# Side-chain changes in a minibinder against an RNase H domain protein

The target is an RNase H type-1 domain-containing protein from the Patescibacteria group.

Target sequence: MSKIRIFSDGAARGNPGPSAVGIVIETERGKRTYREFIGYATNNEAEYKALIFALQKVKLISGKAKSKKLSLDCFLDSELIVKQLNHKYKVLEENIQKYFLLLWNLSTDFKEVKYSHIPRSKNSEADRLANLALDEATRAQSRIF

Starting binder sequence: MTQEEREAKVYAAMLMLAYEKGNLPKYLSSEQLKEFLSQPDGEKRYKLLKKYFLEKKKEEKKQ

Predicted starting complex, target first:
């Protein structure tokens, strides 16, 4: 089996504001989860960065040669972004355009990448991971300043 | 990614939030504030704050 399921969520506290990503990667062999504080972003920027982070993780784990044989099913709870990635909506914001192009380039490293919208209730683990990364950054704040 | 790079992101993000709330002058020197305000957009401002953090860490290591 060469199909991988990815669940991703980008979160920001403020629009823009402190932001983080959470991802779940499901393969036949099991499940891997990742989270990362990504800095200062809008909600839409965080959602795109979550996908970029996920594809980069799959490529790192699998290596270049194996990645070319993988089909990725990506699930996210942002209908807007799914429609942008599936060519139903234009991408007019300059910052989003650069993330769109990054995803375009990354997707060429795989056999196929698909994007599907899911209800927020079905994306709860990715959401939890993103918020956990935000909480961890908040707790670290006092040591940094 | 290194621990210092992770900390730089938190530092810069929190100072961008402080800027939005009118509190940034409490955290920067007058010279840093002038440079920050001269940046053309928020992305460049955020990157500048990361640079300030990393410079501060280098100076602390020399002591």
């Amino acid at each position: 089996m060469s199909k991988i399921r990815i669940f991703s969520d980008g979160a920001a506290r403020g629009n823009p504001g402190p932001s983080a990503v959470g991802i779940v990667i499901e393969t036949e062999r099991g499940k891997r989860t990742y989270r990362e504080f990504i800095g200062y972003a809008t909600n839409n920027e965080a959602e795109y960065k979550a996908l970029i982070f996920a594809l980069q993780k799959v490529k790192l784990i699998s290596g270049k040669a194996k990645s070319k044989k993988l089909s990725l099913d990506c699930f996210l709870d942002s209908e807007l972004i799914v429609k942008q990635l599936n060519h139903k909506y234009k991408v007019l914001e300059e910052n989003i355009q650069k993330y769109f192009l990054l995803l375009w380039n990354l997707s060429t490293d795989f056999k196929e990448v698909k994007y599907s919208h899911i209800p927020r209730s079905k994306n709860s683990e990715a959401d939890r991971l993103a918020n956990l990364a935000l909480d961890e950054a908040t707790r670290a704040q006092s040591r940094i300043f | 990614m290194t621990q210092e790079e992770r900390e730089a992101k938190v530092y810069a993000a929190m100072l961008m939030l402080a800027y939005e709330k009118g509190n940034l002058p409490k955290y920067l020197s007058s010279e840093q504030l002038k440079e920050f305000l001269s940046q053309p957009d928020g992305e460049k401002r955020y990157k500048l704050l990361k640079k300030y953090f990393l410079e501060k860490k280098k100076e602390e290591k020399k002591q």

All structures and binding outcomes here are computed predictions, not laboratory measurements.

## Helix 1 and the target's C-terminal end

The first variant changes V to I at position 10, in binder helix 1, and is predicted to bind better. Both side chains sit against target F37, A137 and I144. Isoleucine keeps valine's branched shape and adds one carbon, so it probably fills this hydrophobic patch more completely. This variant becomes the parent, the best design so far and the basis for the next mutation.

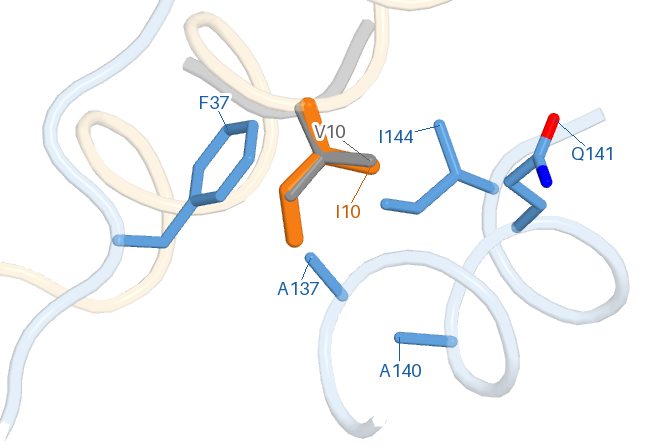
V to I at position 10, with the old side chain gray, the new one orange, and target residues including F37, A137 and I144 blue. The close-ups each come from a single predicted structure, whose polar contacts are dashed; the discussion ignores those that don't recur across predictions.

Changing L to N at position 15 is expected to reduce affinity. Asparagine still reaches target F145, as leucine does, but a polar amide is likely a poorer partner for a phenyl ring and costs more to remove from water. The parent keeps L15.

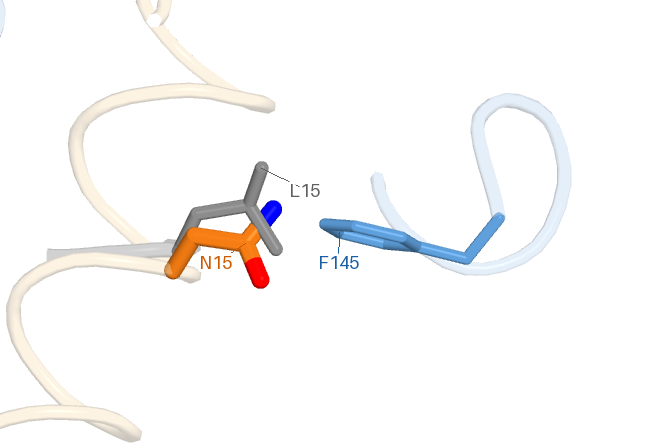
L to N at position 15, beside target F145.

Next come Y to M at position 11 and E to L at position 20, together computed to be unfavorable. Binder M11 retains tyrosine's contacts with target I144 and F145, while L20 replaces a hydrogen bond to target Y40 with nonpolar contact. Elsewhere, binder M1 loses target E36, and binder M14 loses target F145. The missing ring or the missing hydrogen bond could be responsible, and neither mutation is kept.

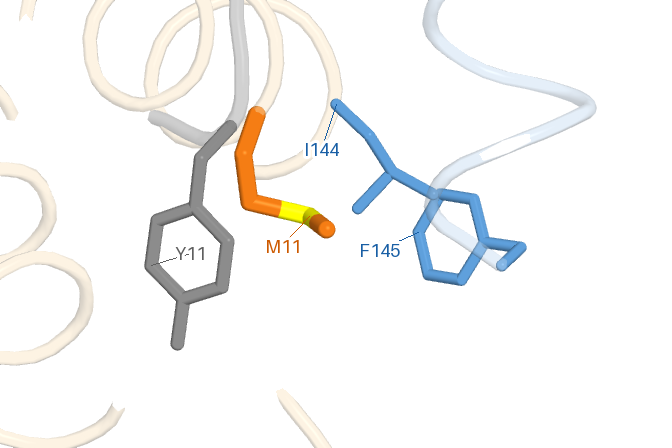
Y to M at position 11, with target I144 and F145.

With L to A at position 15, the design is predicted to bind worse. The contact with target F145 disappears, and the neighbors shift: binder Y11 loses target I144, while binder M14 trades target F145 for F37 and T138. Taken with the asparagine result, this suggests that position 15 needs both reach and hydrophobic character, so leucine stays.

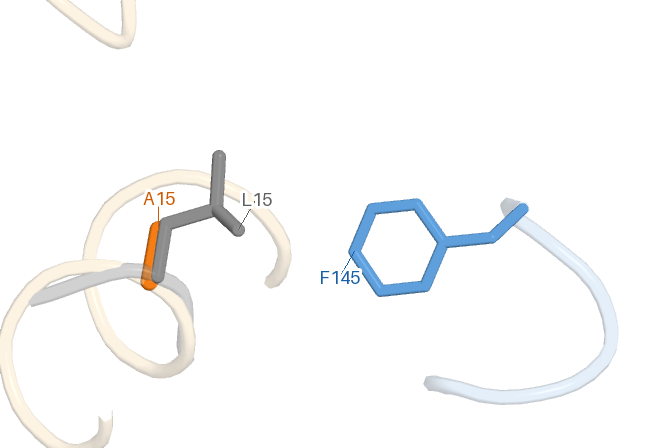
L to A at position 15, shown with target F145.

Mutating I to F at position 10 is predicted to weaken binding. The ring keeps target F37 and A137, loses I144, and extends to T138, Q141, S142 and F145. Meanwhile, binder A13 loses target F37, and binder M14 loses target Q141. Phenylalanine may be bulky enough to disturb how the helix sits, so touching more residues need not mean fitting better. I10 remains.

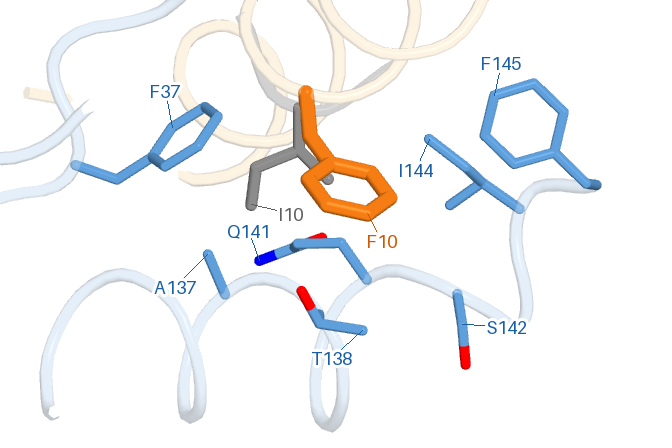
I to F at position 10, among target F37, A137, T138, Q141, I144 and F145.

## Helix 1 between the target's strands and helix

The pair K to M at position 9 and M to Y at position 14 is expected to enhance affinity. Where binder K9 touches only target F37, M9 lies along the strand at F37, I38 and G39, a stretch that plausibly suits a flexible, uncharged chain. Binder Y14 keeps methionine's contacts with target P18, A137 and Q141, exchanges F145 for F37, and adds a hydrogen bond to T138. Either mutation could supply the gain, and both enter the parent.

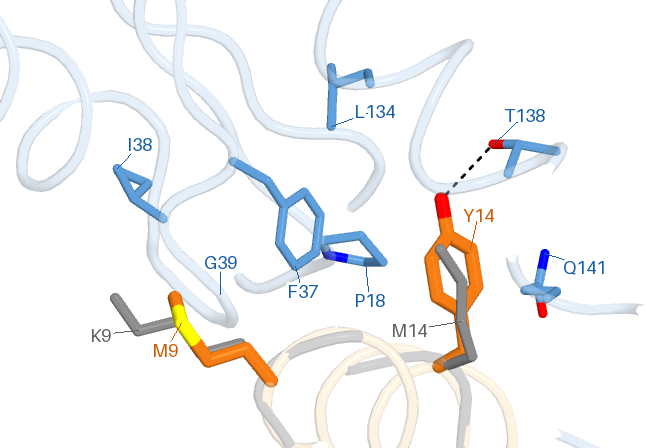
K to M at position 9 and M to Y at position 14, with target P18, F37, I38, G39, T138 and Q141.

Substituting Y to H at position 14 is computed to be unfavorable. Histidine hydrogen-bonds to target Q141 and touches F145, but gives up P18, F37, A137 and the bond to T138. The smaller, more polar ring seems unable to bridge the target's strands and helix as tyrosine does. Y14 is retained.

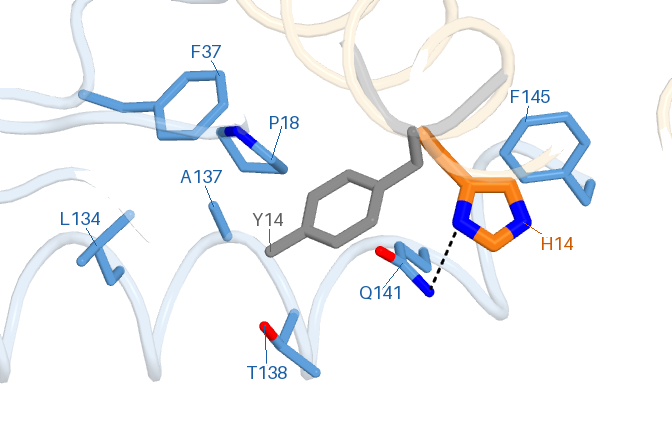
Y to H at position 14, near target P18, F37, T138, Q141 and F145.

## Helix 3 and the surroundings of target I144

Changing K to R at position 56 leaves predicted binding about the same. This helix 3 lysine has no persistent contact with the target, and arginine only grazes target I144. Exchanging one positive side chain for another at the rim probably alters little, and the parent stands.

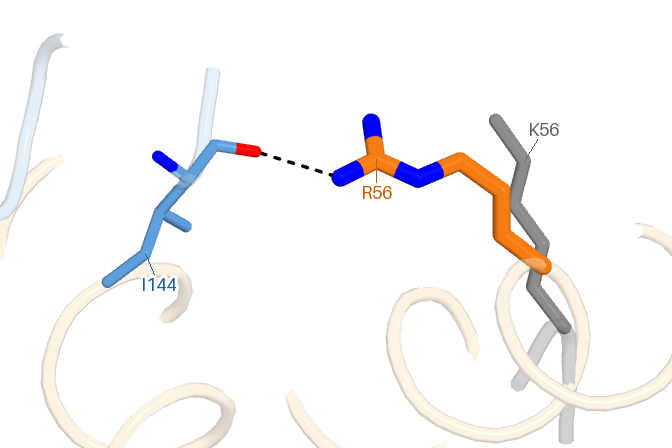
K to R at position 56, with target I144.

A variant combining Y to F at position 11 with F to Y at position 53 is computed to be roughly neutral. Binder position 11 still meets target I144 and F145, and position 53 still meets I144. Both rings survive, with one losing a hydroxyl and the other gaining one, which may explain the similar result. The pair is not carried forward.

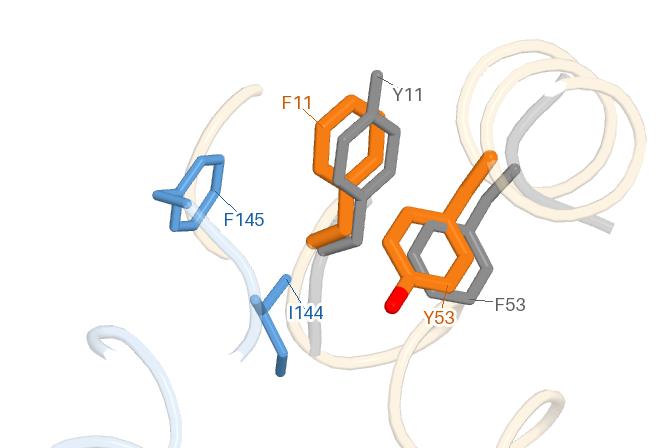
Y to F at position 11 and F to Y at position 53, beside target I144 and F145.

On its own, F to Y at position 53 is expected to leave affinity essentially unchanged. Either ring rests against target I144, though binder M1 loses its contact with target E36. This argues against two large effects cancelling in the previous variant, and suggests neither hydroxyl matters much. The parent keeps F53.

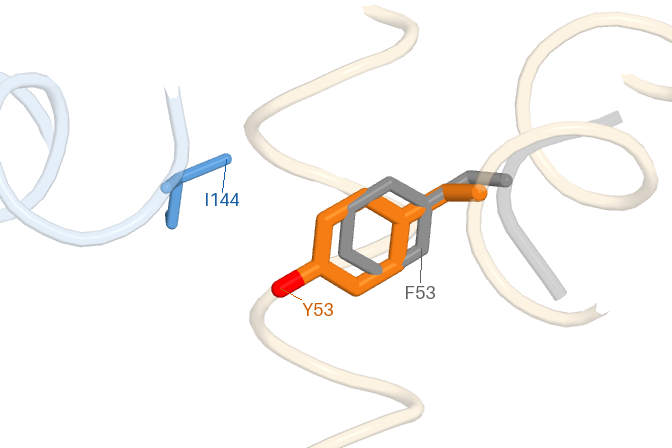
F to Y at position 53, next to target I144.

## The target-facing side of helix 1

Combining I to A at position 10 with E to L at position 20 is predicted to weaken binding greatly. In the parent, these positions supply packing against target F37, A137 and I144 and a hydrogen bond to Y40. The variant cannot be placed reliably on the target, so its contacts are unknown. Alanine would plausibly leave a cavity, and leucine's side chain cannot hydrogen-bond, but their effects are not separated here. Both are dropped.

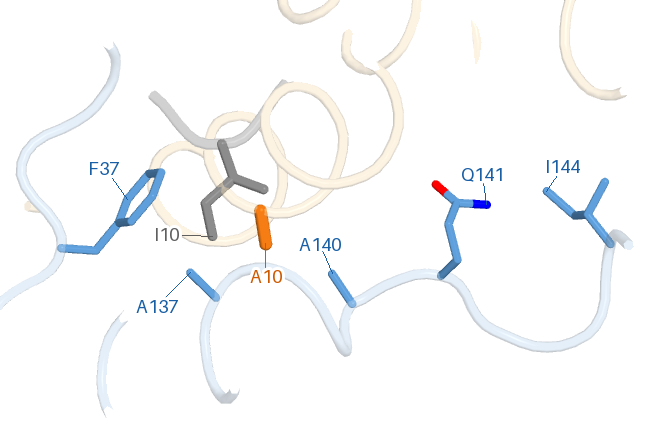
I to A at position 10, with target F37, A137 and I144 among the residues shown.

The mutation Y to D at position 14 is computed to be strongly unfavorable. No dependable binding arrangement emerges. Aspartate removes the ring that spans target P18, F37, A137 and Q141, and would presumably bring a charge into largely nonpolar surroundings while falling short of T138. Tyrosine stays.

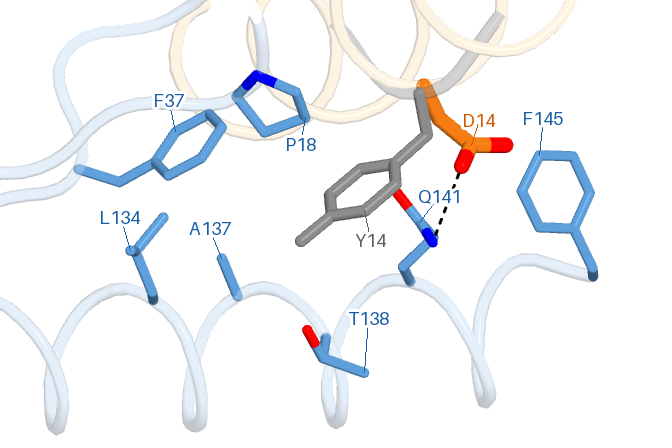
Y to D at position 14, amid target P18, F37, A137, T138 and Q141.

With A to M at position 13, the design is predicted to bind far worse. The parent's methyl group fits against target P18, F37 and G39, and because glycine has no side chain, the helix can approach the strand closely. The variant's placement is too uncertain to read contacts from, but methionine probably has no room there. It is discarded.

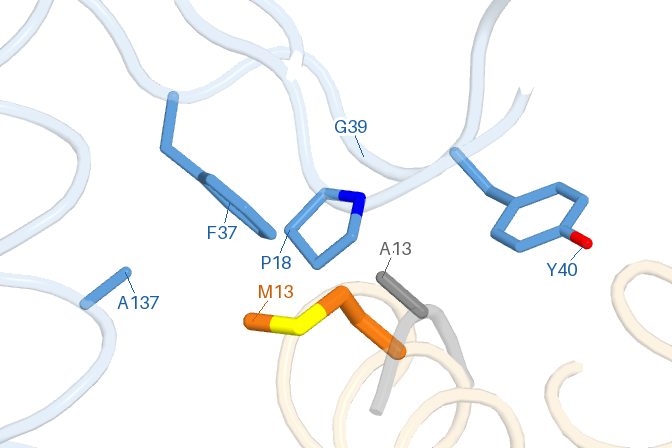
A to M at position 13, facing target P18, F37, G39 and Y40.

Changing A to Y at position 13 is expected to reduce affinity sharply. Again there is no trustworthy model of the complex, and A13 stays. A flexible chain and a rigid ring fare similarly in place of the alanine against target P18, F37 and G39, which points to size as the problem.

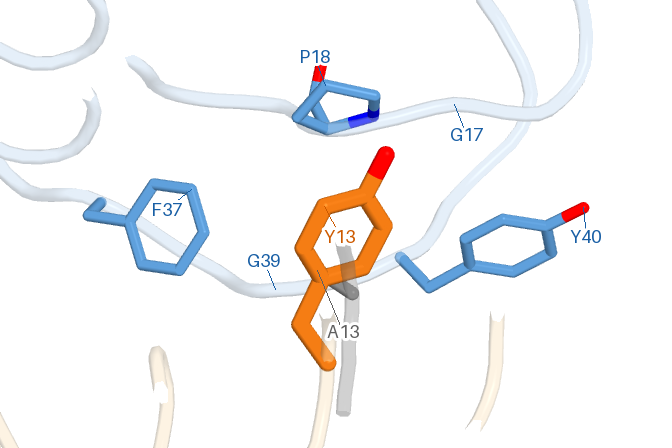
A to Y at position 13, with target G17, P18, F37, G39 and Y40.

Pairing E to Y at position 7 with A to Y at position 13 is computed to be highly unfavorable. Binder E7 touches target I144 in the parent, but neither tyrosine can be positioned with confidence. Since Y13 alone produces a large predicted loss, this says little about position 7. Neither mutation is adopted.

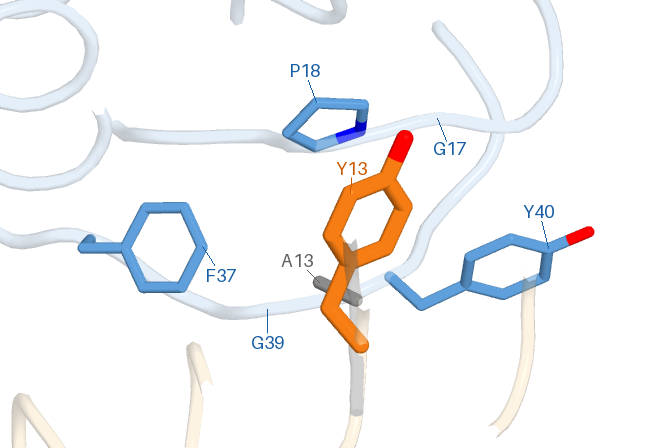
A to Y at position 13 in the double variant, near target G17, P18, F37, G39 and Y40.

Together, R to Y at position 6 and Y to F at position 11 are predicted to strengthen binding. Binder R6 has no lasting target contact, whereas Y6 lies against target F37, plausibly covering more of that aromatic surface. Binder F11 preserves the contacts with target I144 and F145. The earlier neutral result involving F11 hints that Y6 matters more, but Y6 is never tested alone, so the gain belongs to the pair. Both are kept.

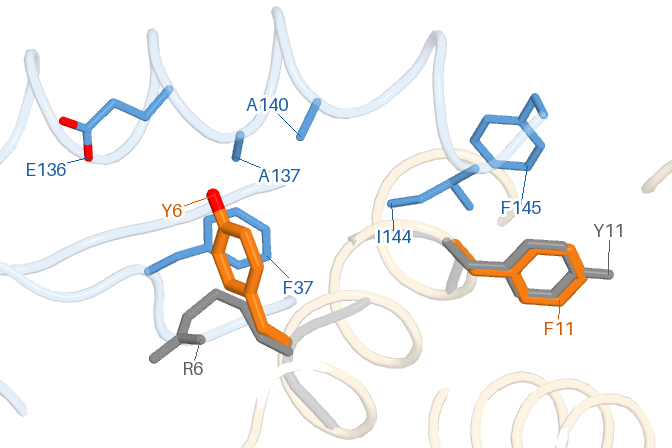
R to Y at position 6 and Y to F at position 11, with target residues including F37, I144 and F145.

## The whole interface

The best design carries Y6, M9, I10, F11 and Y14, and is predicted to bind far better than the starting binder, with a confidently modelled interface.

Final binder sequence: MTQEEYEAMIFAAYLMLAYEKGNLPKYLSSEQLKEFLSQPDGEKRYKLLKKYFLEKKKEEKKQ

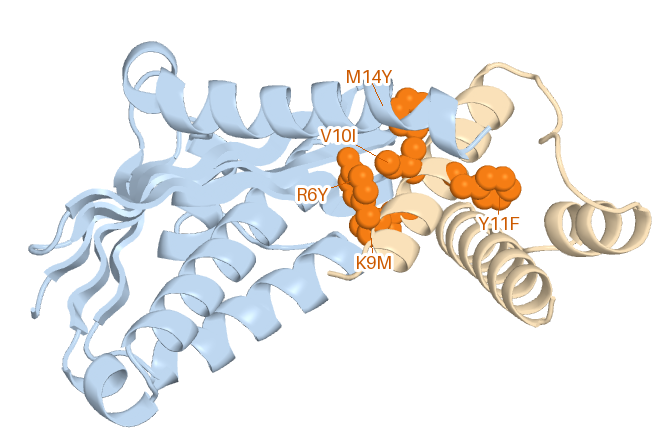
The final complex, with the target pale blue, the binder pale orange, and side chains that differ from the start as orange spheres.

The predictions favor a largely hydrophobic helix 1 with closely matched side-chain sizes. At its center, they prefer isoleucine at binder position 10 against target F37, A137 and I144, a small alanine at 13 against target P18 and G39, and tyrosine at 14, which combines ring packing with a hydrogen bond to target T138.

Around that center, the favored design has an aromatic ring at 6 and methionine at 9 by target F37. Phenylalanine or tyrosine serves at 11 and 53 by target I144, and leucine at 15 covers target F145. It also retains binder E20's hydrogen bond to target Y40 and binder E43's salt bridge with target K98, though neither is tested in isolation.

The predictions argue most strongly against bulk at 13, aspartate at 14, and shrinking position 10 while replacing E20. They also disfavor phenylalanine at 10, histidine at 14, and a short or polar residue at 15, while conservative swaps at 53 and 56 offer little.